# Reshaping a nanobody against a bacterial microcompartment protein

A glutamate lies among leucines and small polar residues on the strands of the target, a homohexameric bacterial microcompartment protein. The starting nanobody met this charge with a serine, a phenylalanine and an arginine, while its CDR2 loop lay against a second glutamate and its CDR3 loop paired with a target arginine.

Target sequence: MKDALGLIETKGLVPAIEAADAMCKAANIALIGYENVGSGLVTVMVRGDVGAVNAAVESGIEAAGRIGCVVSSRVIARPHNDIEKIAAKHKT

Starting nanobody: QVQLQESGGGLVQAGGSLRLSCAVSGIIDIISFGYWYRQAPGKQRELVAIILRLGTADYADSAKGRFTISRDNTKNTVYLQMDNLKPEDTAVYYCNADYRRAEYWGQGTQVTVSS

All structures and binding effects described here were computed, not measured. Numbering runs sequentially along each chain rather than following an antibody scheme, and every substitution is in the nanobody.

## 1. F33I and L54P

With F33I in CDR1 and L54P in CDR2, the nanobody was predicted to bind worse. F33 had rested against target L7, E9, T43 and S72, and L54 against target E35 and V37. The candidate could not be placed reliably, so its contacts offered no explanation.

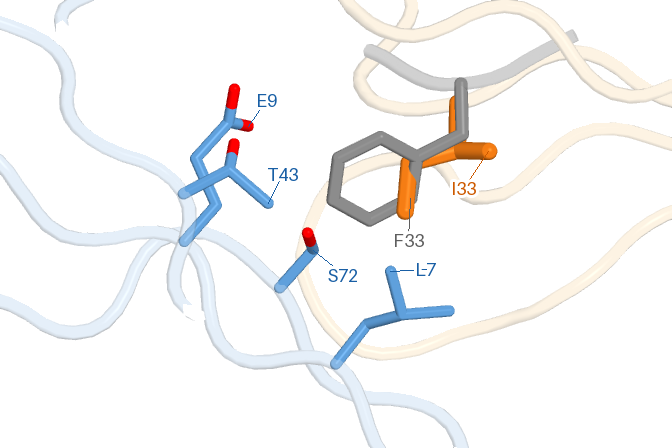
F33I near target L7, E9, T43 and S72, with the old side chain gray, the new one orange and target residues blue. Throughout, dashed lines are the polar contacts of just the one model drawn; the description keeps to bonds found in a majority of the models.

## 2. L54G and T56W

Relative to the start, the CDR2 pair L54G and T56W was predicted to bind far better, and both were carried forward. Each position gave up side-chain contact with target E35 but kept its backbone hydrogen bond to it. W56 now lay against target M45, and nanobody F33 reached target S73. A broad aromatic ring suits methionine, although the glycine may also have helped the loop turn.

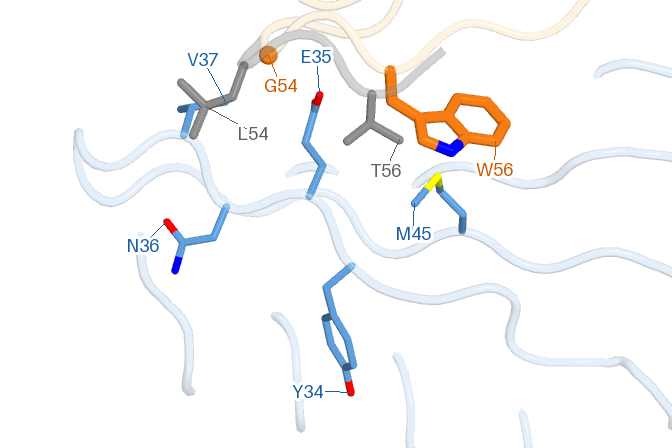
T56W and L54G beside target E35, V37 and M45.

## 3. S32V and R100V

The expected effect of S32V in CDR1 with R100V in CDR3 was much weaker binding. S32 had hydrogen-bonded to target E9 and S72; valine, lacking a hydroxyl, could only lean on them. V100 gained a backbone hydrogen bond to target S72, apparently too little to compensate.

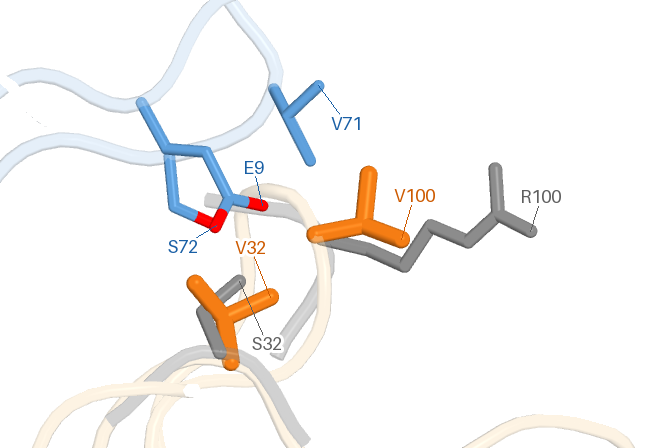
S32V and R100V with target E9, V71 and S72.

## 4. F33Q

F33Q brought a large loss in modelled complex formation. The ring had spanned target L7, E9, T43 and S72 through R74, whereas glutamine only touched L7 and hydrogen-bonded to S72. This lone substitution suggested that a new polar bond could not replace the ring's broad coverage.

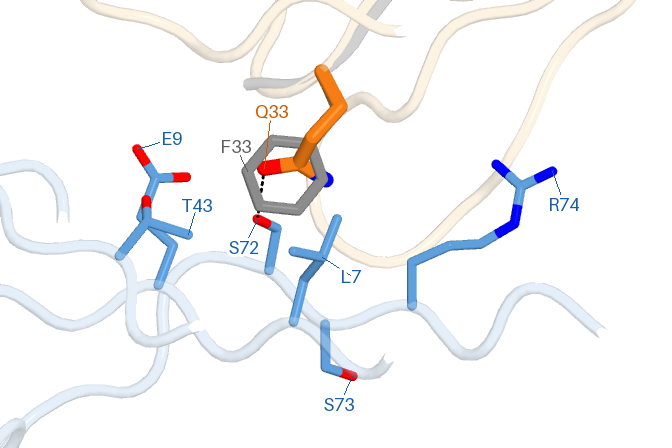
F33Q among target L7, E9, T43 and S72.

## 5. R53L

Predicted engagement of the target waned sharply with R53L in CDR2. Leucine retained contact with target V37 and L41 and added a backbone hydrogen bond to target E35, but the salt bridge to target E9 vanished. Arginine probably fits because it combines a nonpolar stem with a positive tip.

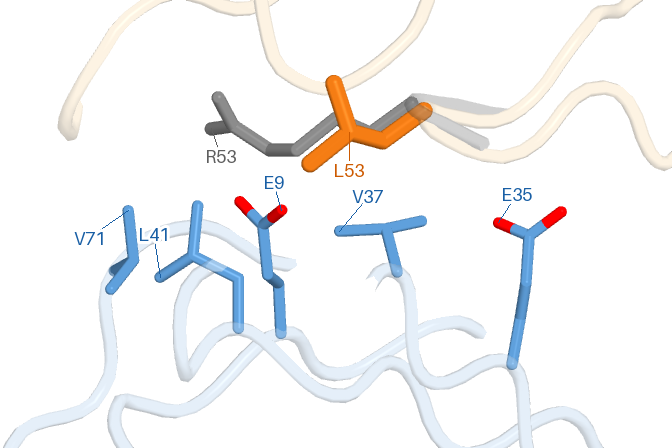
R53L near target E9, E35, V37 and L41.

## 6. N96Y and R100M

For the CDR3 pair N96Y and R100M, the computed interface was weaker. Y96 preserved the hydrogen bond to target R74 and added packing there, while M100, like the arginine before it, only grazed target V71 and S72. The contacts did not explain the decline.

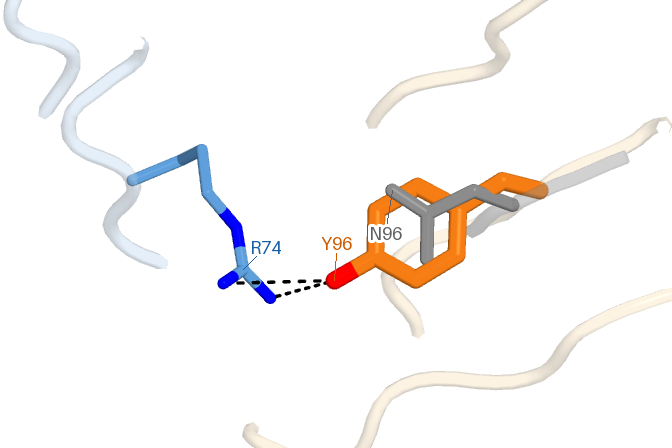
N96Y beside target R74.

## 7. F33Y and G54R

Compared with the best design so far, F33Y with G54R was predicted to bind far worse. The pair added a hydroxyl to a closely surrounded ring and a long side chain beside target E35. No dependable arrangement of the complex emerged, leaving the cause open.

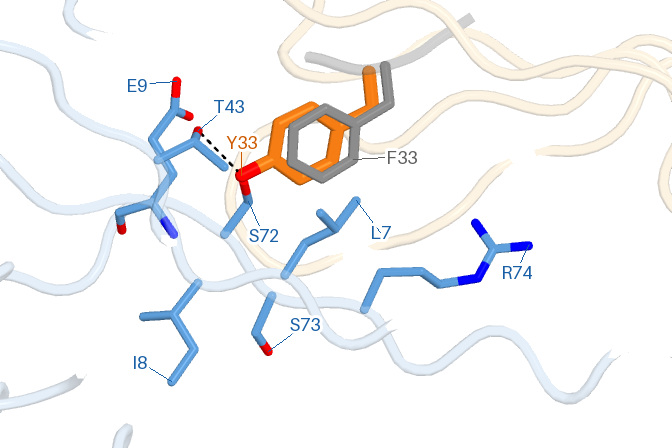
F33Y with target L7, E9, T43 and S72.

## 8. S32Q and E103K

S32Q with E103K in CDR3 was expected to weaken binding greatly. Glutamine lost serine's hydrogen bonds to target E9 and S72, and lysine replaced a salt bridge to target R74 with a neighbouring positive charge. The nanobody shifted, and its F33 left target E9, T43 and S72. Either substitution could have been responsible.

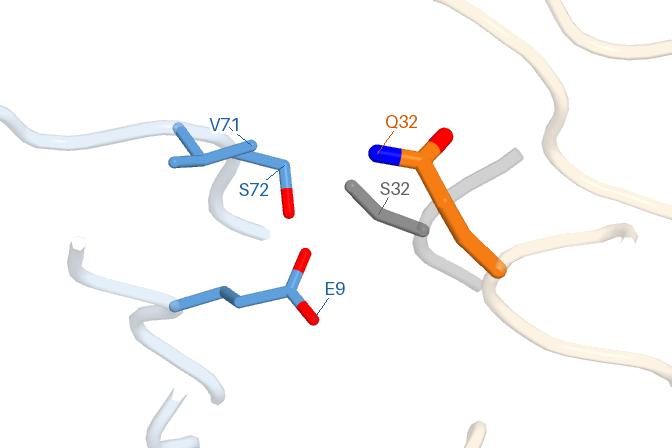
S32Q near target E9, V71 and S72.

## 9. I30S

I30S in CDR1 gave a gain in predicted complex formation and was kept. Neither residue made lasting contact with the target, so the effect was presumably indirect. Nanobody W56 gained contact with target L5, but that had also happened in unsuccessful candidates 6 and 8, making it an incomplete explanation.

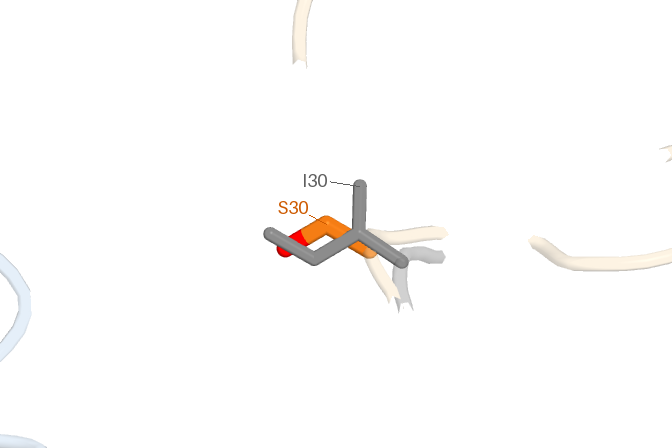
I30S, with no target residue close enough to be drawn.

## 10. G54R and E103D

Modelled engagement fell steeply with G54R and E103D. R54 added packing against target E35 and a hydrogen bond to the backbone of target N36. D103 kept its negative charge but lost the salt bridge to target R74, plausibly because aspartate is shorter. A cost from replacing the flexible glycine was also possible.

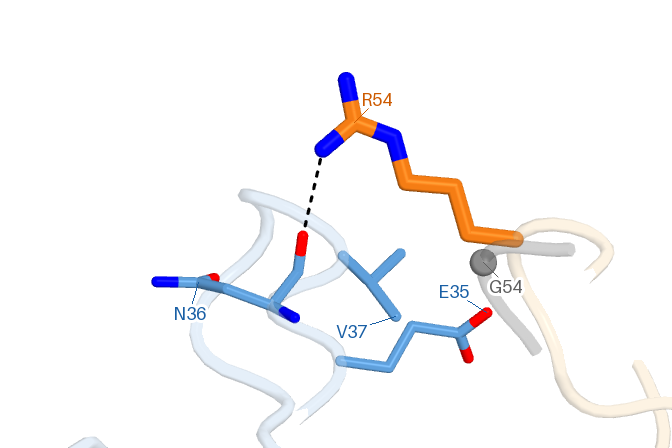
G54R beside target E35, N36 and V37.

## 11. S32D and N96S

The candidate carrying S32D and N96S was predicted to bind far worse. Aspartate put a negative charge beside target E9, where serine had made a hydrogen bond, and S96 no longer bonded to target R74. Repulsion was a likely contributor, though the pair did not isolate it.

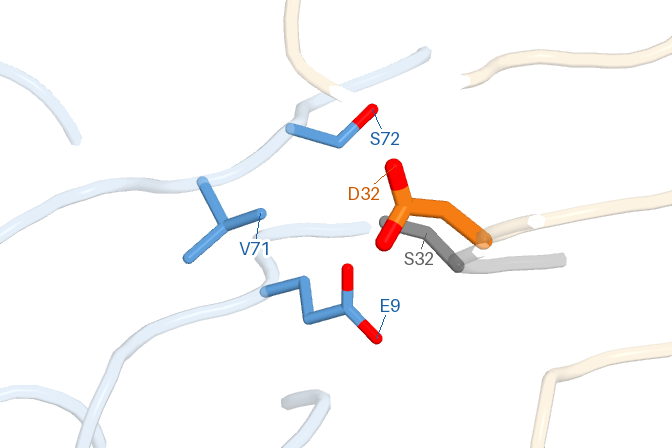
S32D with target E9, V71 and S72.

## 12. F33Y and R53L

Against the best design so far, F33Y with R53L had much poorer computed binding. Tyrosine hydrogen-bonded to target T43 but lost the ring's contacts with target S72 through R74. Leucine again removed the salt bridge to target E9. Since R53L was very costly alone, tyrosine's share remained uncertain.

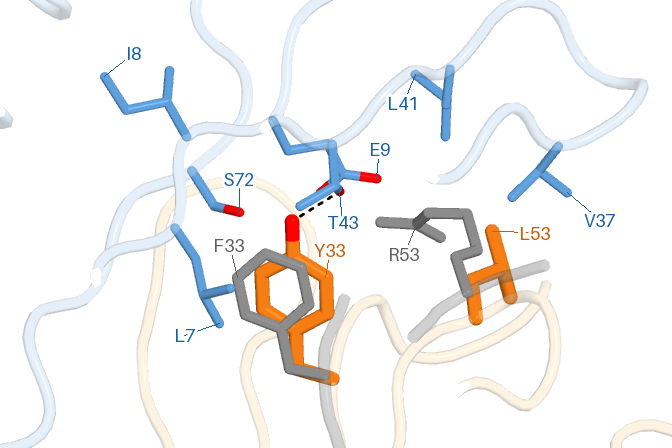
F33Y and R53L among target L7, E9, V37 and T43.

## 13. S32R

The predicted effect of S32R was far weaker binding. Arginine might seem a natural partner for target E9, but the candidate could not be positioned with confidence. The space where serine had bonded to target E9 and S72 may have been too small for it.

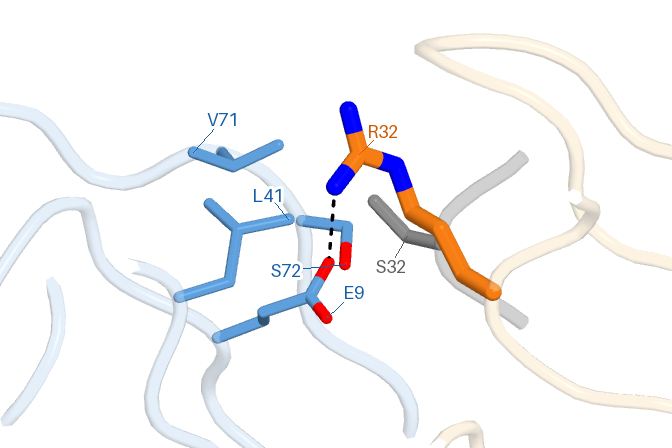
S32R near target E9, L41, V71 and S72.

## 14. Y35Q and R101G

Y35Q in CDR1 and R101G in CDR3 improved modelled complex formation, and both were carried forward. G101 kept the backbone pairing with target V71 and added a backbone hydrogen bond to target S72. Q35 only brushed target R74 and I76, where tyrosine had packed, and nanobody N96 lost its bond to target R74. Glycine may have let the loop settle along the strand, but neither substitution was tested alone.

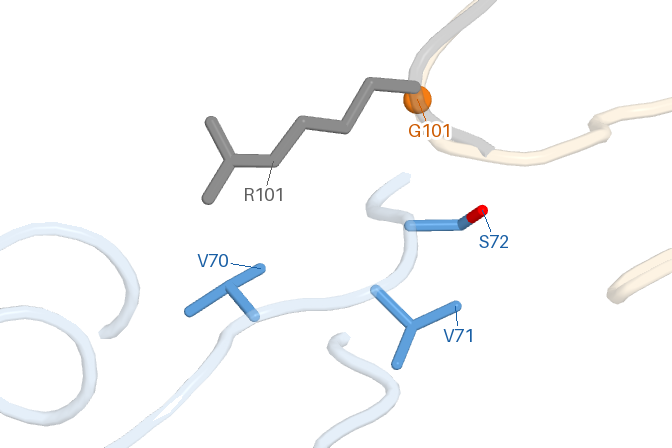
R101G alongside target V70, V71 and S72.

## 15. I50Y and R100K

With I50Y in CDR2 and R100K, predicted engagement dropped sharply. Tyrosine kept isoleucine's contact with target I76 and reached target L5, while nanobody W56 lost its own contact with L5. Position 100 stayed peripheral. The two aromatic side chains may have competed for the same patch.

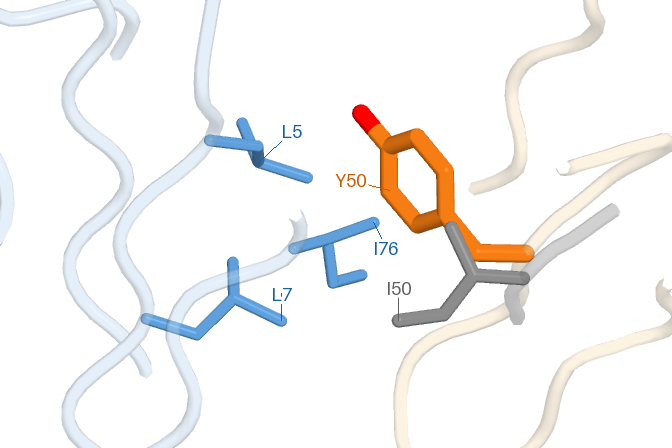
I50Y near target L5, L7 and I76.

## 16. W56K and Y99F

For W56K with Y99F in CDR3, the computed interface was far weaker. Lysine kept the backbone bond to target E35 and touched target E35 and M45, but lacked tryptophan's contact with target L5. Position 99 only skimmed target S72 before and after, so losing the large hydrophobic ring seemed the likelier cause.

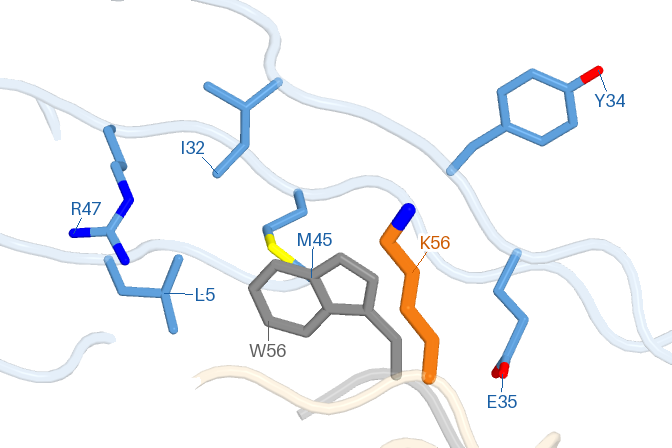
W56K among target L5, E35 and M45.

## 17. S32T and Y59F

Relative to the best design so far, S32T with Y59F in CDR2 was predicted to bind far worse. Threonine retained the hydrogen bond to target S72 but not to target E9, and nanobody F33 lost contact with target E9 and T43. F59 merely grazed target R78. Even an extra methyl group at position 32 may have disturbed the fit.

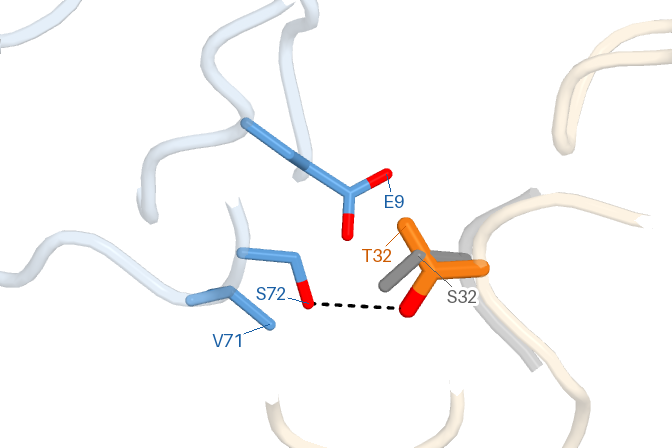
S32T beside target E9, V71 and S72.

## The resulting design

The best design overall came from candidate 14 and carried I30S, Y35Q, L54G, T56W and R101G. It was predicted to bind far better than the start, with a confidently modelled interface.

Final nanobody: QVQLQESGGGLVQAGGSLRLSCAVSGIIDSISFGQWYRQAPGKQRELVAIILRGGWADYADSAKGRFTISRDNTKNTVYLQMDNLKPEDTAVYYCNADYRGAEYWGQGTQVTVSS

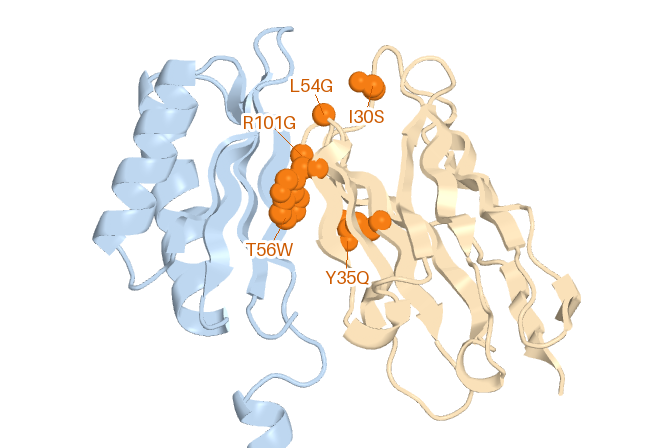
The whole final complex, with the target pale blue, the nanobody pale orange and side chains that differ from the start as orange spheres.

## What this target wants from a binder

Around target E9, the predictions favor a small hydrogen-bonding serine at nanobody position 32, a broadly packed phenylalanine at 33 and a salt-bridging arginine at 53. Each suffered heavily when replaced alone.

In CDR2, they favor backbone hydrogen bonds from G54, G55 and W56 to target E35, with the tryptophan covering target L5 and M45. Hydrophobic nanobody residues I50 and L52 extend that cover to target I76 and L7. Acidic side chains suit the target's arginines: nanobody D58 pairs with R47, and nanobody D98 and E103 with R74. Glycine at nanobody position 101, favored together with Q35, bonds through its backbone to target V71 and S72, while serine is preferred to isoleucine at position 30 despite making no steady contact.

The predictions argue against enlarging position 32, removing the ring at 33 or dropping the charge at 53. Less directly, paired substitutions warn against like charges beside target E9 or R74, a shorter acid at 103, and crowding or replacing W56. Added contacts alone do not ensure better predicted binding.